The starting design is a 93-residue minibinder that lays its second helix across strands, loops and a helix of a PaaI family thioesterase from an uncultured Oscillibacter species. Every structure and every effect on binding described here is computed, not measured.

Target sequence, possibly one domain of the protein: MILRTQEDFRSYEERNGFLSNNHIHIDSVLPERSAVSVRIVPESRNAAGFVHGGLLMLLADVAASQTAMADGRQYVTQNTFVSFLSSVREGTLTAEGETVRRGKKTVLIRVRVCGETQKLLADASVTMMCTG

Starting binder sequence: MSEELERLLAALEREFLEKTGIVVRLRAEEESPREVRVVAEAAPDPPSPEDVRGVRQIIARAVWIFRDNGYKVLSDRQDETGRVYTLRLRRKD

The two are predicted to dock like this:
């Protein structure tokens, strides 16, 4: 149910090809905070050679999902708002999700996406809706 | 804090190093009969990005161990460098 170990994370990633095919890994899940990372490869870049904005959105969605699901319930993304503040061409990026408000039906999560130098690349607000 | 919890944390520290190769020291100190402070600290200074992620990983595991043993998290904070992560926990009863 709740993902707790690196073995749990790897198994989850393998079942979700959208994560594994994009080199996204769950690093940690706490009750109100999670961290996920992505390794940038040539396929991760847009035509200008920078990391795709869509990949940053995906990373934020994964961080928000893991943060919400840490209470043992199931969720779908209700909405997301992402500000793209900067970008990079390579490296491993980390998204940290933090619960802003956990309600009965919805959880609001803030996600900060950073590069290896702690440079803020994206800031997201994600609402996750409980389905069970 | 029970001897079983101390053994679980010691086992976590060893298992983490064995499985990841990342050296993180994990310490726990009672602050009162029902409050514990847990600190995870990466050995390298400055830490690599991998060390920073490792500190988060071992702390997350510690949180679930304590929650399974009747504690709740009062606060959790990773310092600016990412090298040190501190938990404060309280036993519910």
């Amino acid at each position: 149910m709740i993902l707790r170990t690196q073995e749990d994370f790897r198994s989850y990633e393998e079942r979700n090809g959208f994560l594994s095919n994009n080199h996204i890994h769950i690093d940690s899940v706490l009750p109100e905070r999670s961290a996920v990372s992505v390794r940038i490869v040539p396929e991760s870049r847009n035509a200008a050679g920078f990391v795709h904005g869509g990949l940053l959105m995906l990373l934020a969605d994964v961080a928000a999902s893991q943060t919400a699901m840490a209470d043992g319930r199931q969720y779908v993304t209700q909405n997301t708002f992402v500000s793209f503040l900067s970008s990079v061409r390579e490296g491993t990026l980390t998204a940290e999700g933090e619960t802003v408000r956990r309600g009965k039906k919805t959880v609001l999560i803030r996600v900060r996406v950073c590069g290896e130098t702690q440079k803020l690349l994206a800031d997201a607000s994600v609402t996750m809706m409980c389905t069970g | 804090m029970s001897e079983e919890l101390e053994r679980l944390l010691a086992a976590l520290e060893r298992e983490f190093l064995e499985k990841t190769g990342i050296v993180v020291r994990l310490r726990a100190e009672e602050e009162s009969p029902r409050e514990v402070r847990v600190v995870a600290e990466a050995a390298p200074d400055p830490p690599s990005p991998e060390d920073v992620r490792g500190v988060r990983q071992i702390i997350a595991r510690a949180v679930w161990i304590f929650r399974d043993n009747g504690y709740k998290v009062l606060s959790d904070r990773q310092d600016e460098t990412g090298r040190v992560y501190t938990l404060r926990l309280r036993r519910k009863d």

Along binder helix 2, A60, V63, W64 and R67 gather around the target's nonpolar L30 and P31. W64 also lies against target I2 and R4 and hydrogen-bonds to the backbone of target V29. Earlier in the helix, R53 rests on target D27, Q57 on target Q6 and D27, and R61 on target T5. Binder D68 and D76 form salt bridges with target R4 and R33, respectively. Each variant is made from the current lead, meaning the best design so far, and compared with it.

What does R56H, in helix 2, do to the starting design? It is predicted to diminish binding greatly. R56 only grazes target S28, A35 and T94, yet the histidine variant cannot be placed reliably on the target. Histidine is shorter and mostly uncharged, but such light contacts do not explain so large a loss.

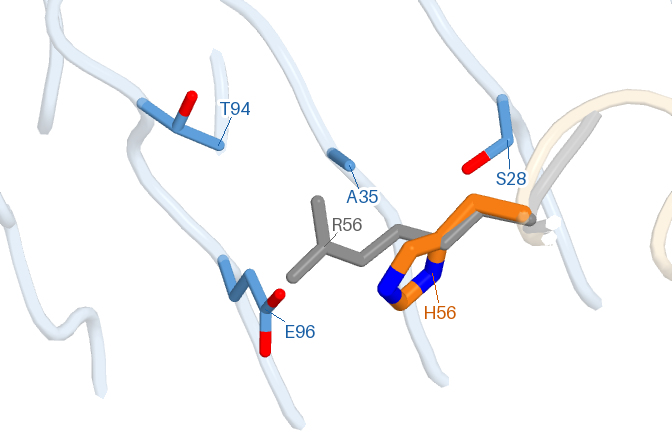
R56H is shown with the old side chain in gray, the new one in orange and target S28, A35, T94 and E96 in blue. In every panel, a dashed line is a polar contact in that particular model; the text follows the consensus of the predictions, so the two can differ.

How does V63I, in the same helix, fare? It scores far below the starting design. V63 sits against target L30 and P31, whereas the variant has no dependable binding position. Isoleucine is just one carbon larger, which suggests there is little spare room here.

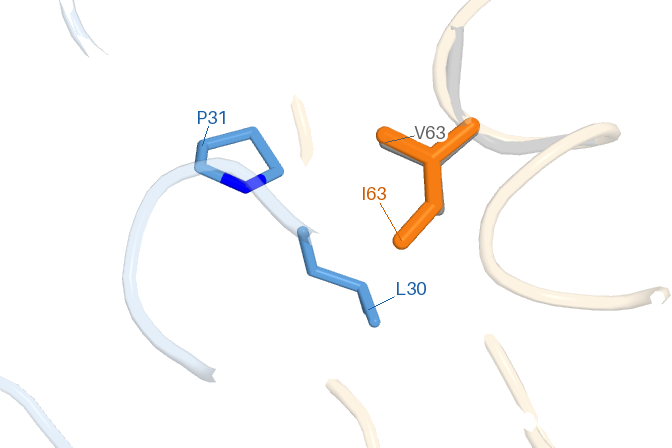
V63I is overlaid on the earlier design's pose, beside target L30 and P31.

Does E29T, in strand 1, make a difference? It is predicted to be harmless, scoring about the same, and is not kept. Neither glutamate nor threonine makes lasting contact with the target, so the interface probably does not sense the lost charge.

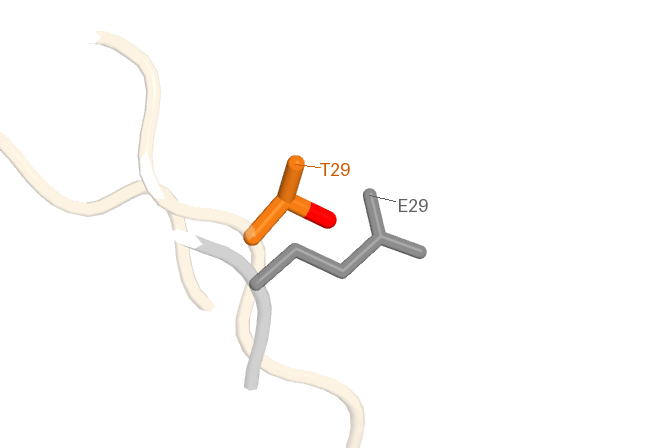
E29T is shown with no target residue near enough to draw.

What happens when D68N in helix 2 is paired with Y85L in strand 4? The modelled interface deteriorates sharply, and the binder's placement becomes uncertain. Asparagine lacks the charge that D68 offers target R4, and leucine removes a ring that brushes target L30 and R33. Either replacement, or both, could be responsible.

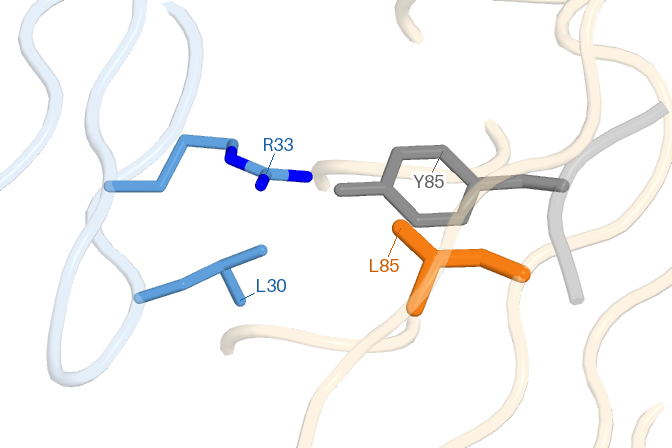
Y85L is shown near target L30 and R33.

How does the design respond to R53F, in helix 2? The variant underperforms badly in silico. R53 lies against target D27, and with phenylalanine no convincing complex emerges. A flexible, positive side chain plausibly suits that acidic neighbour better than a nonpolar ring does.

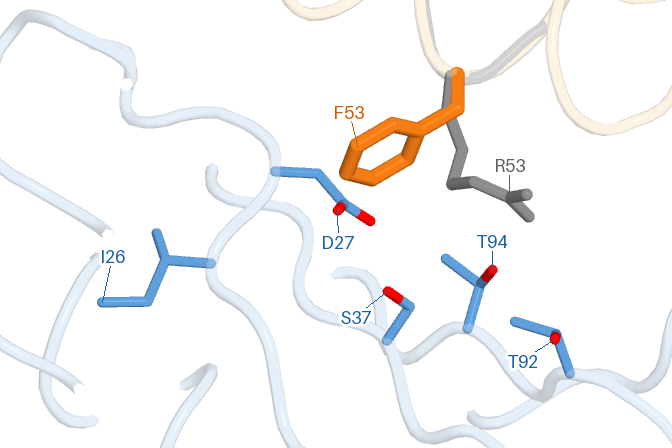
R53F is overlaid on the earlier pose, near target I26, D27, S37, T92 and T94.

What about R53V together with Y85Q? This pair scores far below the starting design, with no clear binding position. Valine gives up the reach and charge that R53 presents to target D27, while glutamine replaces the ring near target L30 and R33. The result fits a preference for arginine at 53, although the two effects cannot be separated.

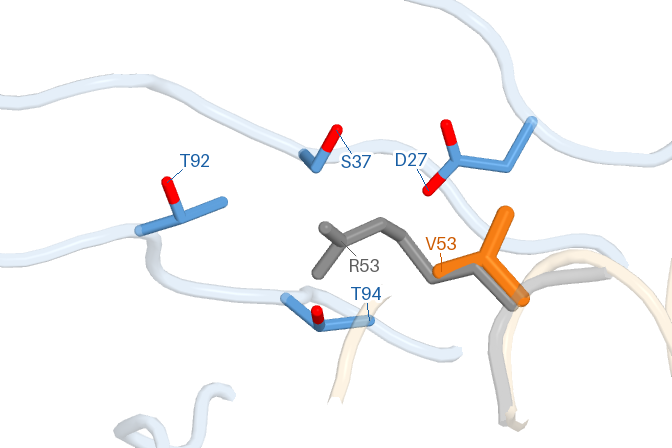
R53V is overlaid on the earlier pose, near target D27, S37, T92 and T94.

What comes of two leucines in helix 2, Q57L and A60L? Together they are predicted to be very harmful. Q57 originally meets target Q6 and D27, and A60 tucks against target S28 and L30, but the variant cannot be positioned with confidence. Leucine may crowd the space that alanine occupies, though losing the polar glutamine could matter too.

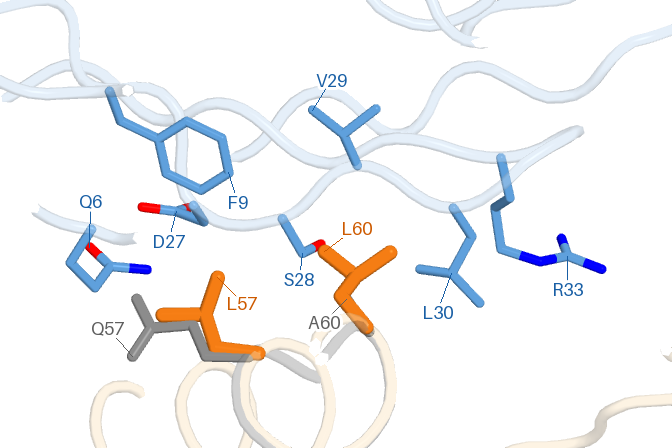
Q57L and A60L are overlaid on the earlier pose, among target residues including Q6, D27, S28 and L30.

What is the effect of R67L, later in helix 2? It is predicted to boost binding, and this variant becomes the current lead. Leucine rests on target P31, just as arginine does. A nonpolar side chain may suit the proline ring better, or removing a positive charge may help on a surface that carries target R4 and R33; the contacts do not settle which.

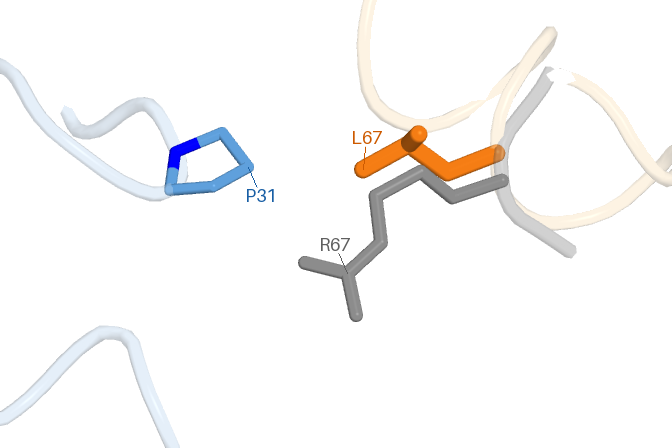
R67L is shown beside target P31.

With L67 in place, how does Y85E fare? It scores below the current lead and is set aside. Glutamate trades tyrosine's faint contacts with target L30 and R33 for a salt bridge to that arginine. Binder R56 gains a salt bridge with target E96 but also approaches the like charge of target R33. Meanwhile binder R53, Q57 and A60 lose their packing against target D27, Q6 and S28, respectively. These costs seem to outweigh the new charge pairs.

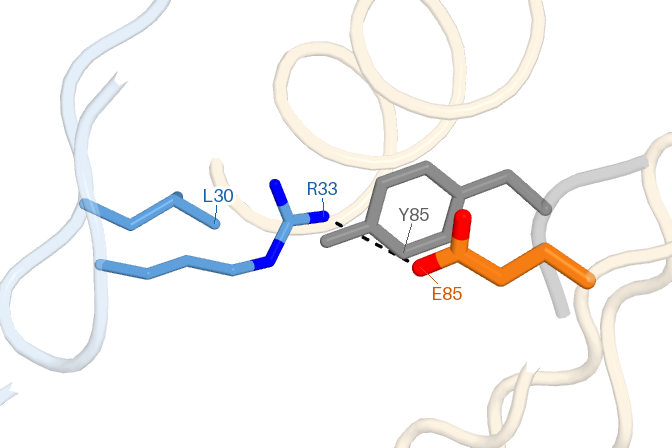
Y85E is shown near target L30 and R33.

What does R56H do in the design carrying L67? The modelled interface again deteriorates greatly. R56 lightly touches target S28, A35, T94 and E96, and histidine leaves the binder without a reliable placement. The repeated loss suggests that arginine's length or charge matters more than its sparse contacts imply.

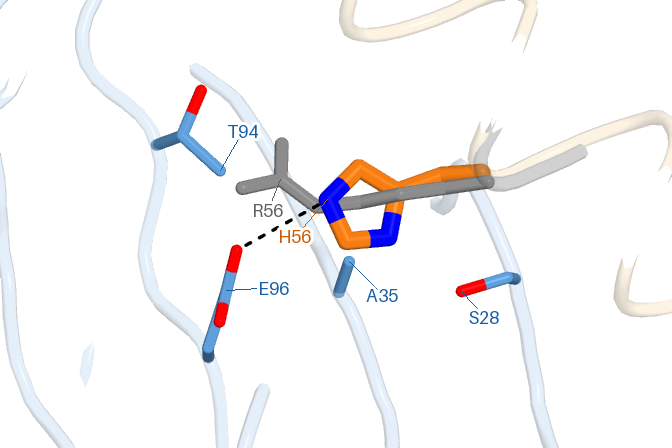
R56H is shown near target S28, A35, T94 and E96.

How does Q57Y combined with Y85E compare? It outperforms the current lead in silico, and both replacements are carried forward with L67. Where Q57 meets target Q6 and D27, Y57 lies against target T5, Q6 and F9 and hydrogen-bonds to the backbone of that Q6. Binder E85 again pairs with target R33, while binder R56 bridges to target E96 and presses against target R33 despite their like charges. Binder A60 loses contact with target S28, as does binder L67 with target P31.

Because Y85E alone scores lower, the tyrosine makes the difference, probably by supplying both a broad packing surface and a hydrogen bond. Whether it needs E85 beside it is untested.

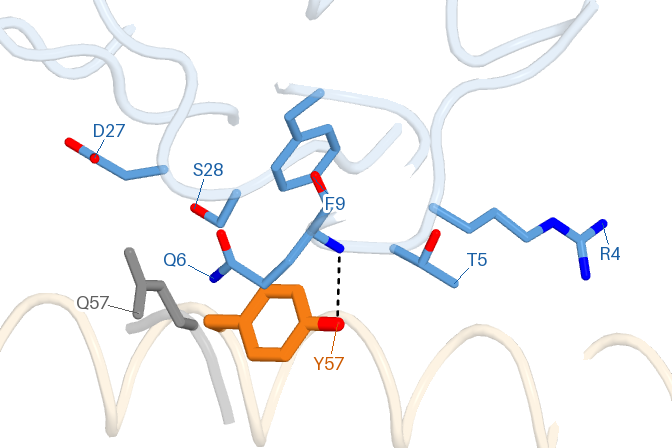
Q57Y is shown among target R4, T5, Q6, F9, D27 and S28.

What follows from K19A in helix 1 plus R61K in helix 2? The pair is predicted to diminish binding severely, leaving no trustworthy model of the complex. In the current lead, K19 forms a salt bridge with target E7 and R61 rests on target T5. Alanine cannot make that bridge, and lysine keeps arginine's charge but lacks its flat end group. Neither replacement can be singled out.

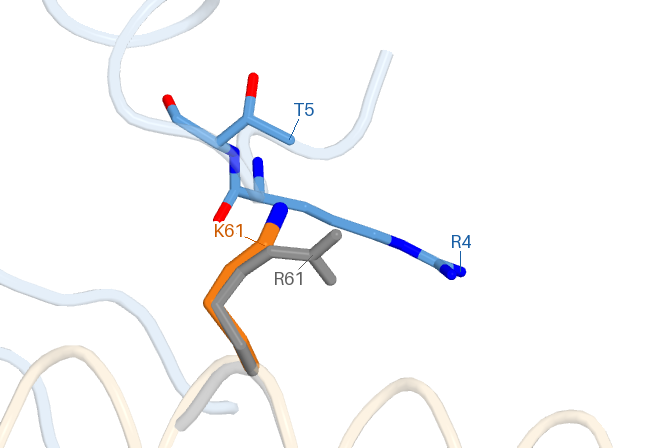
R61K is overlaid on the earlier pose, beside target R4 and T5.

Where does D68S rank? It scores far below the current lead, and its position on the target is uncertain. Serine is small and neutral, so it cannot reproduce the salt bridge from D68 to target R4, which is a likely part of the loss.

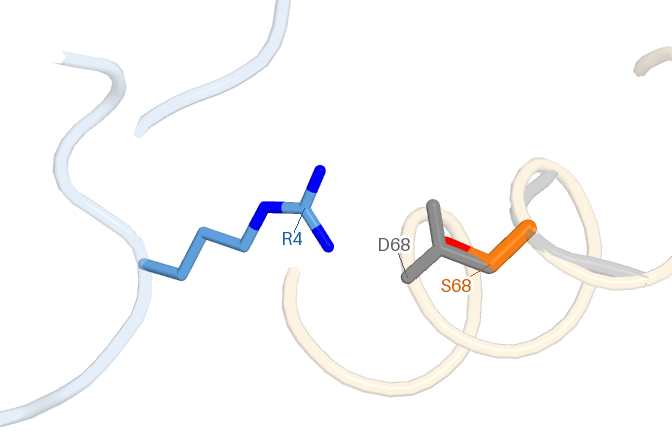
D68S is overlaid on the earlier pose, beside target R4.

What do R53Q and W64F, both in helix 2, do together? They are predicted to be very harmful, and no clear binding mode remains. Glutamine removes the positive charge beside target D27. Phenylalanine offers less surface than tryptophan to target I2, R4, L30 and P31, and has no ring NH to donate to the backbone of target V29. Both are plausible costs, but their shares are unknown.

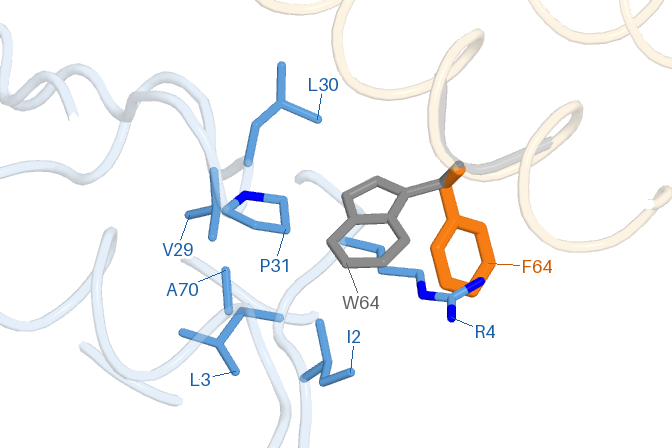
W64F is overlaid on the earlier pose, among target residues including I2, R4, V29, L30 and P31.

Does F66Y, in helix 2, change anything? The modelled interface improves, and Y66 joins Y57, L67 and E85 in the current lead. Neither ring touches the target consistently, so the contacts do not explain the gain. The added hydroxyl might act indirectly, through the binder's own fold or surface.

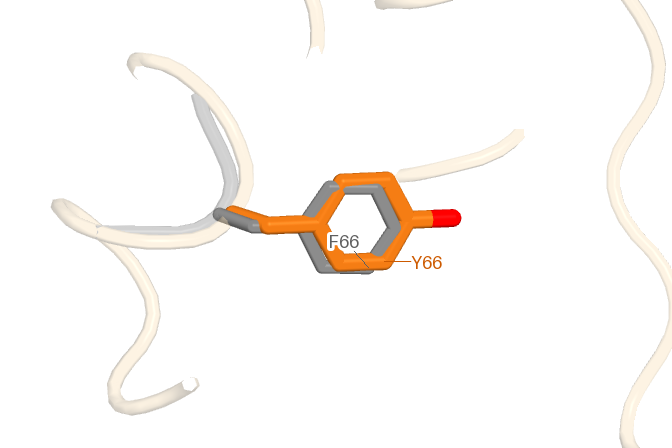
F66Y is shown with no target residue near enough to draw.

How does D68E fare on this background? It underperforms in silico by a wide margin, even though glutamate keeps the salt bridge with target R4. Charge alone therefore appears insufficient. Taken with the serine and asparagine variants, this suggests that position 68 needs aspartate's short reach as well as its negative charge.

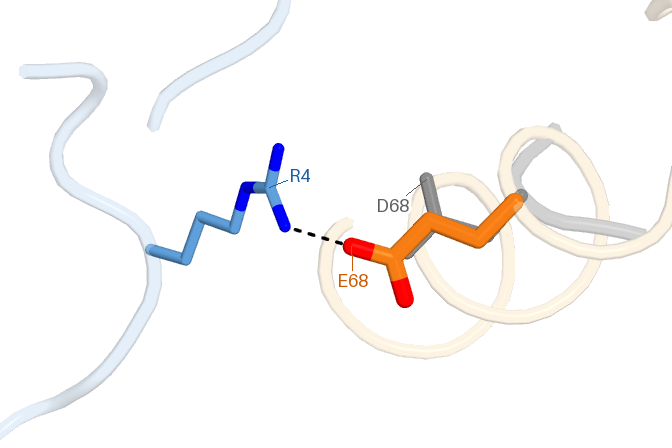
D68E is shown beside target R4.

What results from K19R together with V63L? The variant scores far below the current lead and cannot be placed dependably. Before the change, K19 pairs with target E7 and V63 sits on target L30. Each replacement preserves the chemical class but adds bulk. Crowding at 63 would agree with V63I, although K19R may also contribute.

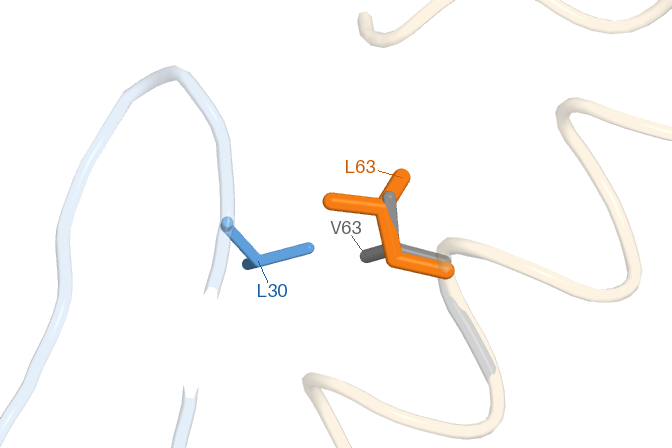
V63L is overlaid on the earlier pose, beside target L30.

The best design overall carries Q57Y, F66Y, R67L and Y85E. It scores far above the starting design, and its interface is predicted with confidence.

Final binder sequence: MSEELERLLAALEREFLEKTGIVVRLRAEEESPREVRVVAEAAPDPPSPEDVRGVRYIIARAVWIYLDNGYKVLSDRQDETGRVETLRLRRKD

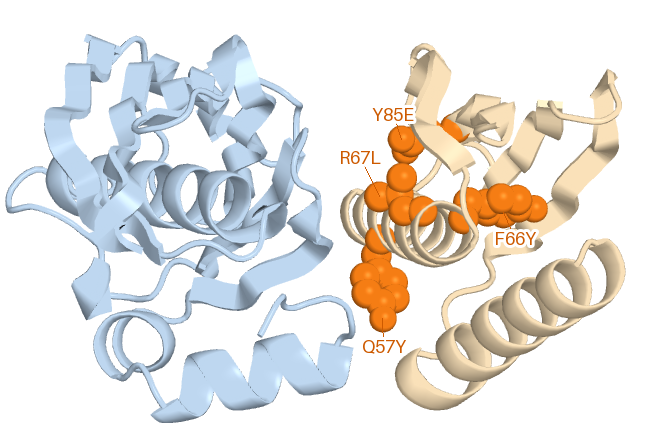
The final complex is shown with the target in pale blue, the binder in pale orange and the side chains changed by Q57Y, F66Y, R67L and Y85E as orange spheres.

For this target, the predictions favor a helix that fits closely over target L30, with compact A60 and V63 beside a broad W64 that also reaches the target's backbone. They favor tyrosine at binder position 57, packed against target T5, Q6 and F9. Leucine at 67 and tyrosine at 66 are also preferred, though neither has steady target contact in the final model.

Charged side chains surround this centre. Binder K19 pairs with target E7, binder R56 with target E96, binder D68 with target R4, and binder D76 and E85 with target R33, while binder R53 rests on target D27 and binder R61 on target R4 and T5. The predictions argue against extra bulk at 63, histidine at 56, and giving up arginine at 53 or aspartate at 68. Changes at 19, 60, 61 and 64 also look risky, but only on the evidence of paired replacements. A salt bridge, whether gained or preserved, does not by itself ensure better predicted binding, so the packing around it deserves equal attention.